# Nanobody substitutions against a Flavobacteriaceae HMA domain-containing protein

Target, an HMA domain-containing protein from Flavobacteriaceae: MLPPFRSEIRNSPSQQTIKIYLSDESLDANIKSHLEHFTEIESIEITDTIEQNRADENLTIILKDSVDINRMKASIDSSLWWYFERDMADD

Starting nanobody (numbered sequentially, not by an antibody scheme): QVQLVESGGGLVQPGGSLRLSCAASGFTFDIYMFNWYRQVPGQGLEWVTSIGKTGNQYYADSVKGRFTVSRDNPKSTVSLQMNSLKPEDTGVYYCMALDRSYDGESHWGQGTQVTVSS

Predicted structure:
């Protein structure tokens, strides 16, 4: 089964970001709302593509200063896996 | 505030076993999902296993069949039984808790070193 998401650290000298790729573009707003509960996140941007392909829409997560980006990626990955697993007995 | 303390790491020969523990202190152990991650030399953090609040278990392909995660809610403890250990399992193992209420906070332990070497 193909994964419903992928995440990638984007380092720059001025900004720590994590990019989220979703296989289902209809979920962009739902995933943004789900992740906004993390206090380590400064903002989440939904980025339209230059192309007319909606499957390329992505989320860019901008982290607050001093956040451990490797741990934050792991926390986001775990939160998203739980979201997509939807274990009804666990809820 | 939830605090997590890992223990049980050490040096072991290939094929050996270790049991890691994650002791949680705080108010609401049973509403958390727990995860084990490892920091492997030369790589980032790698997901190993997860356990949901009702005990549903999830494993990375690389450890399935060799590792068993469990939780003991009365004792506020998560355990990781690691059997048939390989040199590739070497790393610092971290316990991480996610709260399923909408607080959005993850909690990390300090890690315990596992070294598998002949």
């Amino acid at each position: 089964m193909l994964p419903p998401f992928r995440s990638e650290i984007r380092n720059s000298p001025s900004q720590q970001t994590i990019k989220i790729y979703l296989s289902d573009e209809s979920l962009d707003a739902n995933i943004k709302s789900h992740l906004e509960h993390f206090t380590e996140i400064e903002s989440i941007e939904i980025t339209d593509t230059i192309e007319q392909n909606r499957a390329d829409e992505n989320l860019t997560i901008i982290l607050k200063d001093s956040v451990d980006i490797n741990r934050m990626k792991a926390s986001i990955d775990s939160s998203l896996w739980w979201y997509f697993e939807r274990d009804m007995a666990d809820d | 505030q939830v605090q997590l303390v890992e223990s049980g790491g050490g040096l072991v020969q290939p094929g050996g076993s270790l049991r890691l523990s994650c002791a949680a202190s705080g108010f609401t152990f049973d509403i958390y999902m727990f995860n084990w991650y490892r920091q492997v030399p030369g790589q980032g953090l790698e997901w190993v296993t997860s356990i949901g609040k009702t005990g549903n278990q999830y494993y990375a392909d690389s450890v399935k069949g060799r590792f068993t995660v469990s939780r003991d809610n009365p004792k506020s403890t998560v355990s990781l039984q690691m059997n048939s250990l390989k040199p590739e399992d070497t790393g610092v193992y971290y316990c991480m808790a996610l709260d399923r209420s909408y607080d959005g906070e993850s909690h990390w332990g300090q890690g315990t070193q596992v070294t598998v070497s002949s």

All structures and binding effects were predicted rather than measured, with a model's interface score deciding each comparison.

## Step 1: Leu98Trp/Tyr102Asn

In the nanobody's CDR3, Leu98 lay against the target's Phe38, Ser78 and Ser79, and Tyr102 against its His37. The variant was inferior to the starting design by the score. The model could not place it reliably. Tryptophan may have been too bulky, or asparagine too small to replace the ring contact.

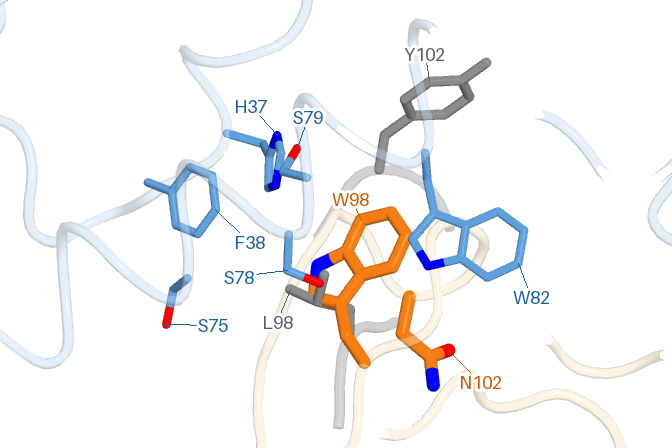
Leu98Trp/Tyr102Asn near target His37, Phe38, Ser78 and Ser79, with old side chains gray, new ones orange and target residues blue. Throughout, dashed lines are the polar contacts of just the one model drawn; the discussion ignores those that don't recur across predictions.

## Step 2: Tyr58Glu/Leu98Ile/Tyr102Asn

The same CDR3 positions changed along with CDR2's Tyr58, which rested on the target's Glu85. By the score, this combination was far inferior, and its binding mode was uncertain. Glu58 could have been repelled by Glu85, while isoleucine, which branches nearer the backbone, may not have fitted leucine's space.

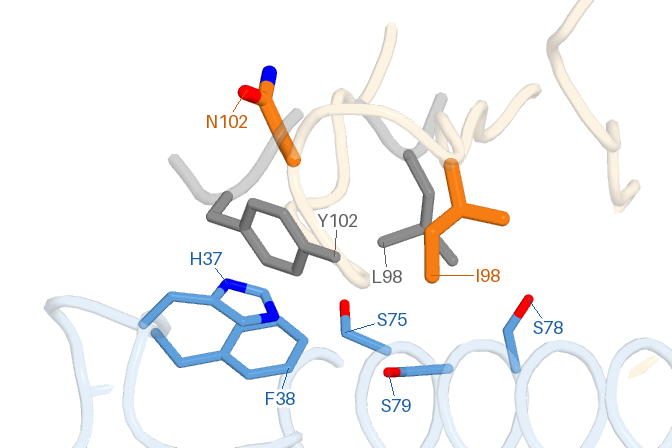
Leu98Ile and Tyr102Asn with target His37, Phe38, Ser78 and Ser79.

## Step 3: Gly52Lys/Arg100Val/Tyr102Asn

Gly52 in CDR2 had no consistent partner, while CDR3's Arg100 and Tyr102 leaned on the target's Trp82 and His37, respectively. The result scored as inferior. Lys52 formed a salt bridge with target Glu85 and Val100 still met Trp82, but Asn102 only grazed His37. Every variant so far had carried Asn102, making the lost ring contact a plausible, though unisolated, cause.

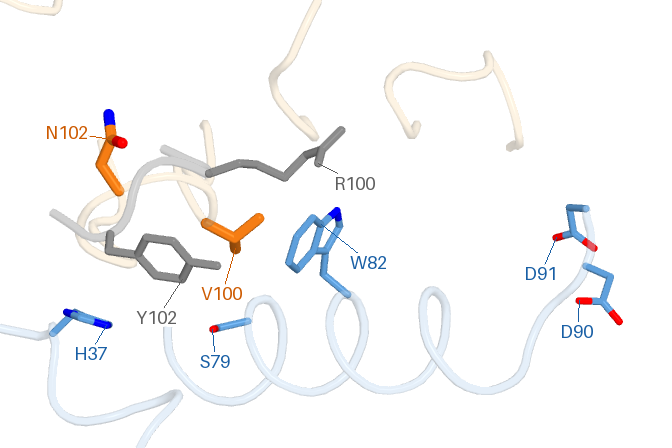
Arg100Val and Tyr102Asn with target His37 and Trp82.

## Step 4: Thr54Gly/Asn56Ser

Neither Thr54 nor Asn56, both in CDR2, had a lasting contact with the target. The score was essentially unchanged. Gly54 brushed the target's Asp91 and Ser56 its Asp90, and such glancing contacts with the end of the chain probably contributed little. The starting design remained the running best.

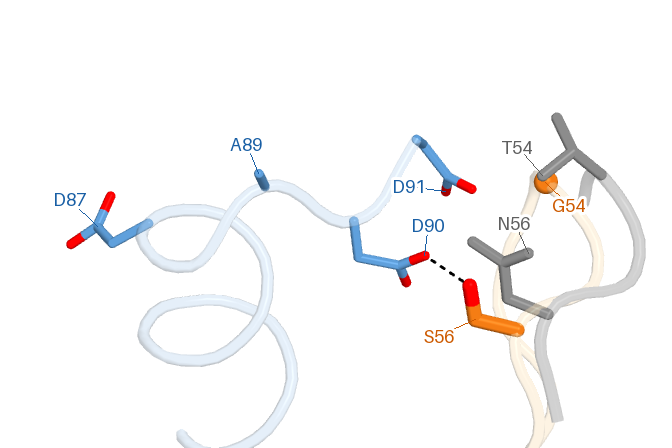
Thr54Gly/Asn56Ser near target Asp90 and Asp91.

## Step 5: Asp99Tyr/Tyr102Pro/Gly104Leu

Within CDR3, Asp99 had no regular partner, Tyr102 rested on the target's His37, and Gly104 skimmed the target loop region from His37 to Glu40. This variant was superior by the score and became the running best.

Leu104 nestled against the target's His34, His37, Phe38 and Ser79 and made a backbone-to-backbone hydrogen bond with His37. Pro102's backbone also bonded to His37, whereas Tyr99 only brushed Trp82. Nearby, Leu98 reached target Trp82, Arg100 left it to hydrogen-bond with His34, and Asp103 met Thr39.

Filling an aromatic-lined patch with leucine, where glycine had offered no side chain, was the likeliest benefit. Proline may also have stiffened the loop, and their contributions could not be separated.

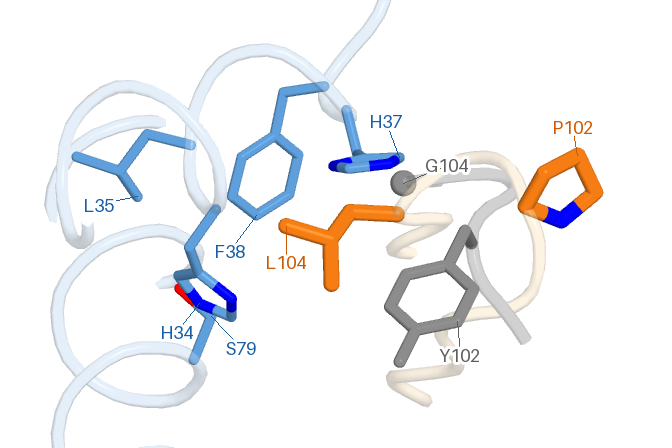
Gly104Leu and Tyr102Pro with target His34, His37, Phe38 and Ser79.

## Step 6: Thr54Ile/Asn56Thr/Leu98Tyr

Thr54 was free of steady contacts and Asn56 grazed the target's Met88, while Leu98 sat among its Phe38, Ser78, Ser79 and Trp82. The score rated the variant inferior to the running best.

Tyr98 hydrogen-bonded to Ser79 but lost Phe38, and the CDR2 replacements made little or no contact. The nanobody's Tyr37 and Arg100 also lost their hydrogen bonds to target Ser78 and His34. The larger ring may have unsettled the surrounding fit.

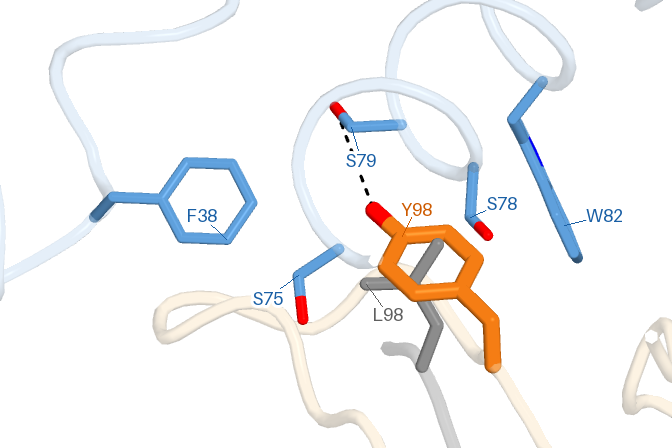
Leu98Tyr among target Phe38, Ser78, Ser79 and Trp82.

## Step 7: Thr54Ser/Leu104Ile/Ser106Ala

Thr54 lacked a partner, Leu104 occupied the patch around the target's His37 and Phe38, and CDR3's Ser106 hydrogen-bonded to target Ser75. The two designs scored about level, so nothing was carried forward.

Ile104 kept the backbone bond and the packing on His37 and Phe38, though not on His34 or Ser79. Ala106 gave up the hydrogen bond, and Ser54 brushed target Asp90. Another aliphatic residue apparently could serve at 104, and the Ser106 bond looked dispensable.

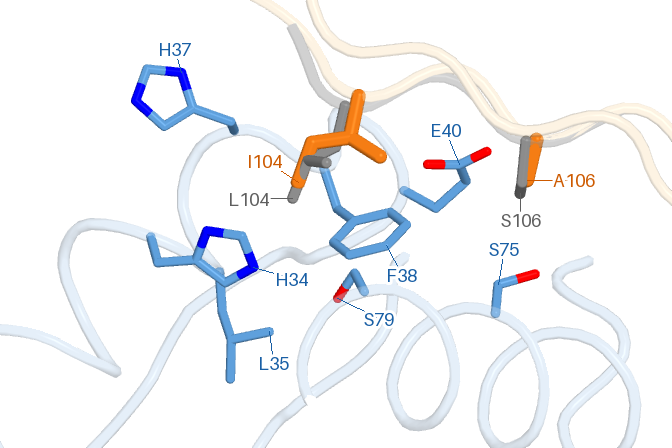
Leu104Ile and Ser106Ala with target His34, His37, Phe38 and Ser75.

## Step 8: Tyr99Leu/Pro102His/Asp103His

Tyr99 lightly touched the target's Trp82, Pro102 bonded through its backbone to His37, and Asp103 lay against Thr39. No real difference showed in the score. Leu99 found no partner, His102 only grazed target His37, and His103 packed against it instead. This tolerance fitted the idea that Leu104 mattered most among the step 5 substitutions.

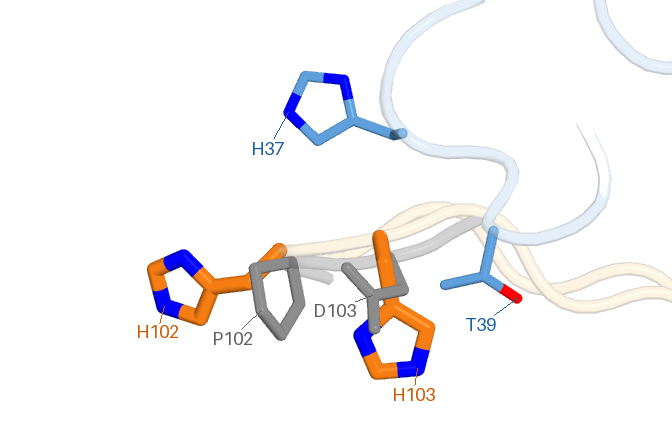
Pro102His and Asp103His beside target His37 and Thr39.

## Step 9: Met33Asp/Thr54Gly/Ser106Ala

Met33 in CDR1 rested on the target's Trp82, Thr54 had no stable contact, and Ser106 bonded to target Ser75. The variant was comparable by the score and was not kept.

Asp33 still packed on Trp82, while Gly54 and Ala106 made only faint contacts. Arg100 replaced Leu98 against Trp82, and Tyr58 picked up target Trp81, so gains and losses may have cancelled.

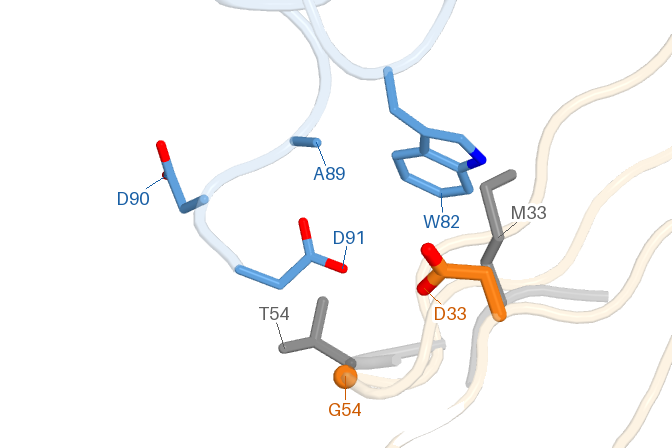
Met33Asp and Thr54Gly with target Trp82, Asp90 and Asp91.

## Step 10: Leu98Ser/Arg100Ile

Leu98 spanned the target's Phe38, Ser78, Ser79 and Trp82, while Arg100 hydrogen-bonded to its His34 and lay against His37. The pair proved far inferior by the score, and no dependable complex was predicted. Small, polar serine probably left leucine's space unfilled, and isoleucine could not supply arginine's hydrogen bond.

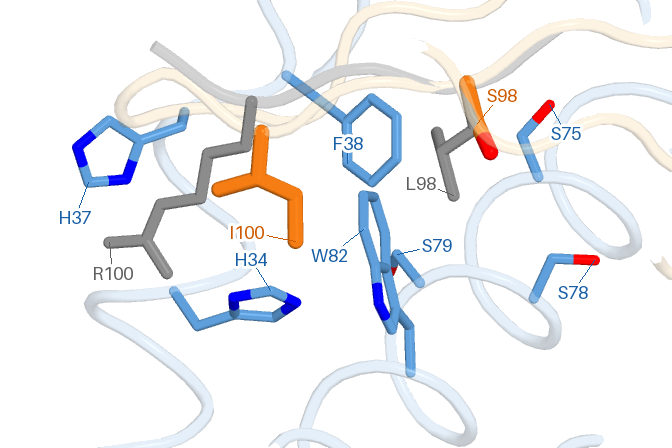
Leu98Ser/Arg100Ile laid onto the earlier design's pose, near target His34, His37, Phe38 and Trp82.

## Step 11: Asn56Ile/Tyr58Lys/Ser106Leu

Asn56 and Tyr58 both skimmed the target's Met88, and Ser106 held its bond to Ser75. By the score, the variant was inferior.

Each new residue found partners on the target: Ile56 packed on Asp87 and Met88, Lys58 formed a salt bridge with Glu85, and Leu106 met Phe38 and Ser75. However, Leu98 lost Phe38 and Leu104 lost His34. Leu106 may have crowded its CDR3 neighbours, at a cost the peripheral contacts did not repay.

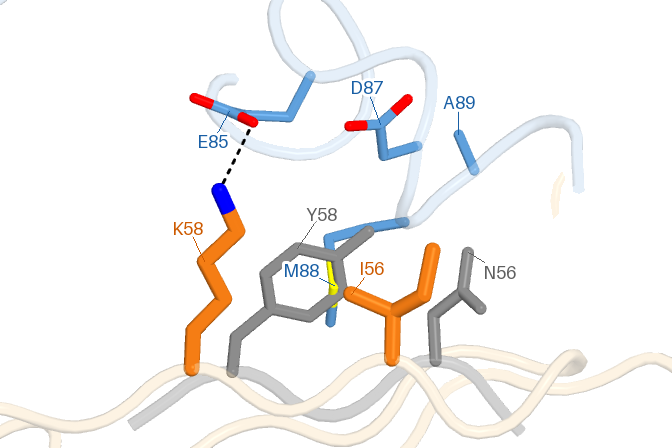
Asn56Ile and Tyr58Lys with target Glu85, Asp87 and Met88.

## Step 12: Met33Asp/Asp103Glu

Met33 lay on the target's Trp82 and Asp103 on its Thr39. Together these substitutions were superior by the score, giving a new running best.

The nanobody shifted on the target. Asp33 stayed on Trp82, Glu103 merely brushed His37, and Arg100 returned to Trp82 as Leu98 left it. The hydrogen bonds from Tyr37 to target Ser78 and from Arg100 to His34 disappeared. These contacts did not explain the gain, and Met33Asp had also been part of a neutral combination in step 9.

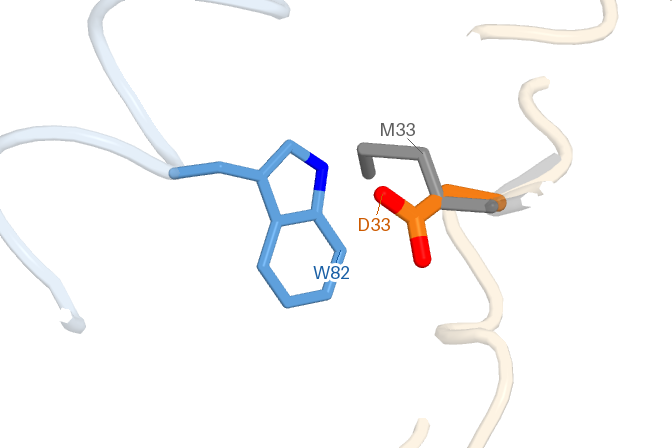
Met33Asp against target Trp82.

## Step 13: Thr54Gly/Glu105Ile/Ser106Ala

Thr54 still had no regular partner, CDR3's Glu105 grazed the target's Phe38, and Ser106 bonded to Ser75. The score placed this variant as superior, and all three substitutions were carried forward.

Gly54 made no steady contact, while Ile105 and Ala106 only brushed Phe38 and Ser75, so no new packing accounted for the result. Removing a charge beside an aromatic ring could have helped. Thr54Gly and Ser106Ala had both appeared in neutral variants, which pointed toward Ile105 without proving its role.

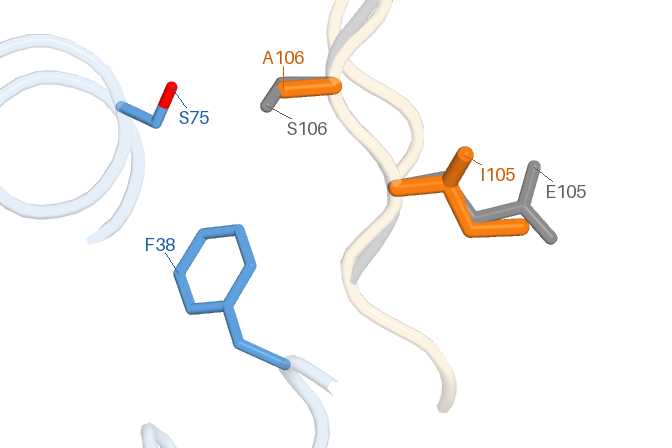
Glu105Ile and Ser106Ala beside target Phe38 and Ser75.

## Step 14: Asp33Asn/Pro102Tyr

Asp33 packed on the target's Trp82, and Pro102 by now only grazed its His37. This version came out inferior by the score.

Asn33 kept Trp82, Tyr102 made a backbone hydrogen bond to His37, and the nanobody's Asn35 and Tyr37 gained bonds to target Trp82 and Ser78. Yet Leu98 lost Phe38 and Arg100 lost Trp82. That packing may have been worth more than the added hydrogen bonds.

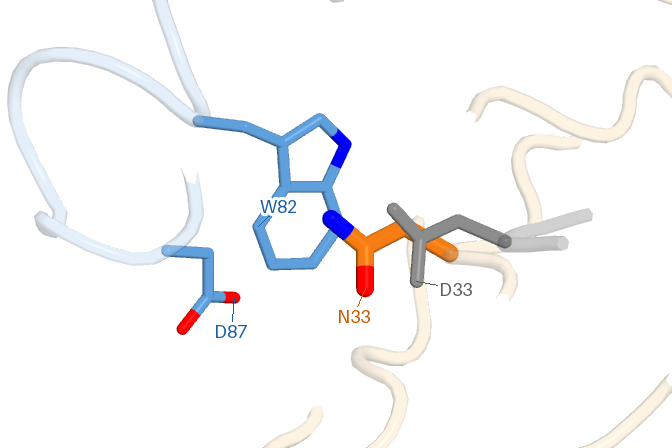
Asp33Asn with target Trp82 and Asp87.

## Step 15: Asp33Met/Leu98Asn/Leu104Ile

Asp33 sat on the target's Trp82, while Leu98 and Leu104 both packed on its Phe38 and Ser79. The variant was far inferior by the score, with no trustworthy placement on the target. Met33 and Ile104 had each been tolerated in earlier designs, so suspicion fell mainly on putting a polar amide in Leu98's place.

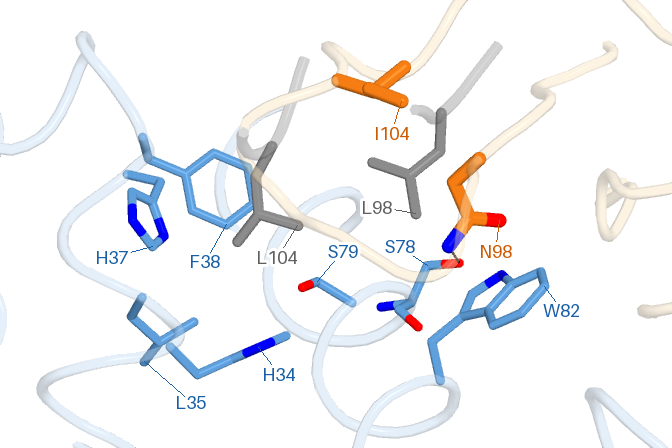
Leu98Asn and Leu104Ile among target His34, His37, Phe38 and Ser79.

## Step 16: Leu98Glu/Arg100Ile

Leu98 contacted the target's Phe38, Ser78 and Ser79, and Arg100 its Trp82. Against the running best, the result scored as far inferior.

Glu98 hydrogen-bonded to Ser78 and the backbone of Ser79 but lost Phe38, while Ile100 packed on Ser79 and Trp82. Leu104's backbone bond to target His37 vanished, although Pro102 gained one. The new bonds probably could not offset partly burying a carboxylate and losing hydrophobic contact.

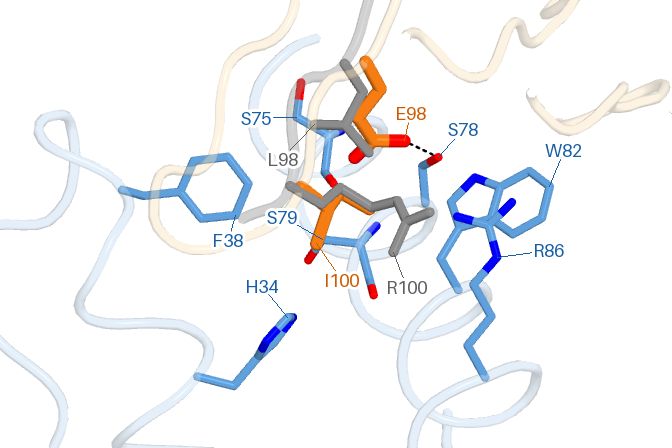
Leu98Glu/Arg100Ile with target Phe38, Ser78, Ser79 and Trp82.

## Step 17: Gly52Phe/Tyr58Arg/Leu98Ile

Gly52 brushed the target's Trp82, Tyr58 lay on its Trp81 and Trp82, and Leu98 met Phe38, Ser78 and Ser79. The score marked this combination as far inferior.

Phe52 packed on Trp82, Arg58 traded both tryptophans for a salt bridge with Glu85, and Ile98 retained only Ser79. Position 98 seemed to need leucine's shape as well as its hydrophobicity, although losing the Tyr58 ring may also have hurt.

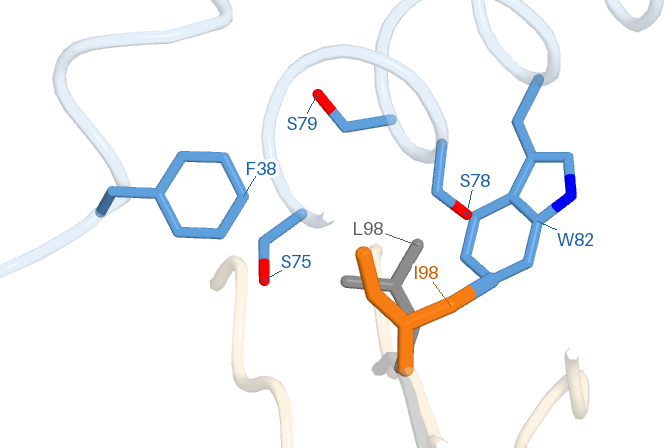
Leu98Ile near target Phe38, Ser78 and Ser79.

## The final design

The best design overall came from step 13 and carried Met33Asp/Thr54Gly/Asp99Tyr/Tyr102Pro/Asp103Glu/Gly104Leu/Glu105Ile/Ser106Ala. It was far superior to the start by the score, and its interface was predicted with confidence.

Final sequence: QVQLVESGGGLVQPGGSLRLSCAASGFTFDIYDFNWYRQVPGQGLEWVTSIGKGGNQYYADSVKGRFTVSRDNPKSTVSLQMNSLKPEDTGVYYCMALYRSPELIAHWGQGTQVTVSS

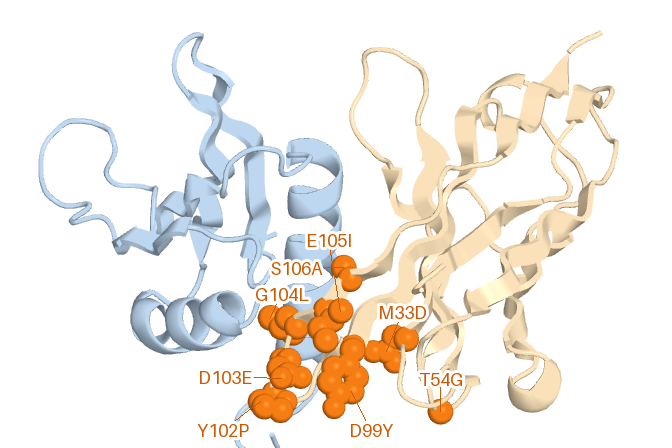
The final complex, with the target pale blue, the nanobody pale orange and side chains that differ from the start as orange spheres.

## What the predictions favored for this target

The predictions favored two CDR3 leucines against the target's Phe38 and Ser79. Every variant that replaced Leu98 was inferior, whether the newcomer was aromatic, polar, charged or isoleucine, though other substitutions always came with it. Position 104 suited an aliphatic side chain, with its backbone bonded to target His37.

The target's Trp82 was covered by the nanobody's Asp33, Arg100 and Tyr58, the last also reaching Trp81. Position 33 accepted methionine or aspartate, whereas variants lacking Arg100 or Tyr58 were all inferior, again in combinations. Framework residues Tyr37, Leu45, Trp108 and Gly109 held the target helix at Asn70, Arg71, Ala74 and Ser75 through packing and hydrogen bonds, and were never varied. Position 54 tolerated small residues, and 106 did not need its hydroxyl.

The modelled results argued against asparagine at 102, a bulky residue at 106, and pursuing salt bridges with target Glu85, which appeared only in inferior variants. Above all, they favored keeping the packing on Phe38 and Trp82 over trading it for extra polar contacts.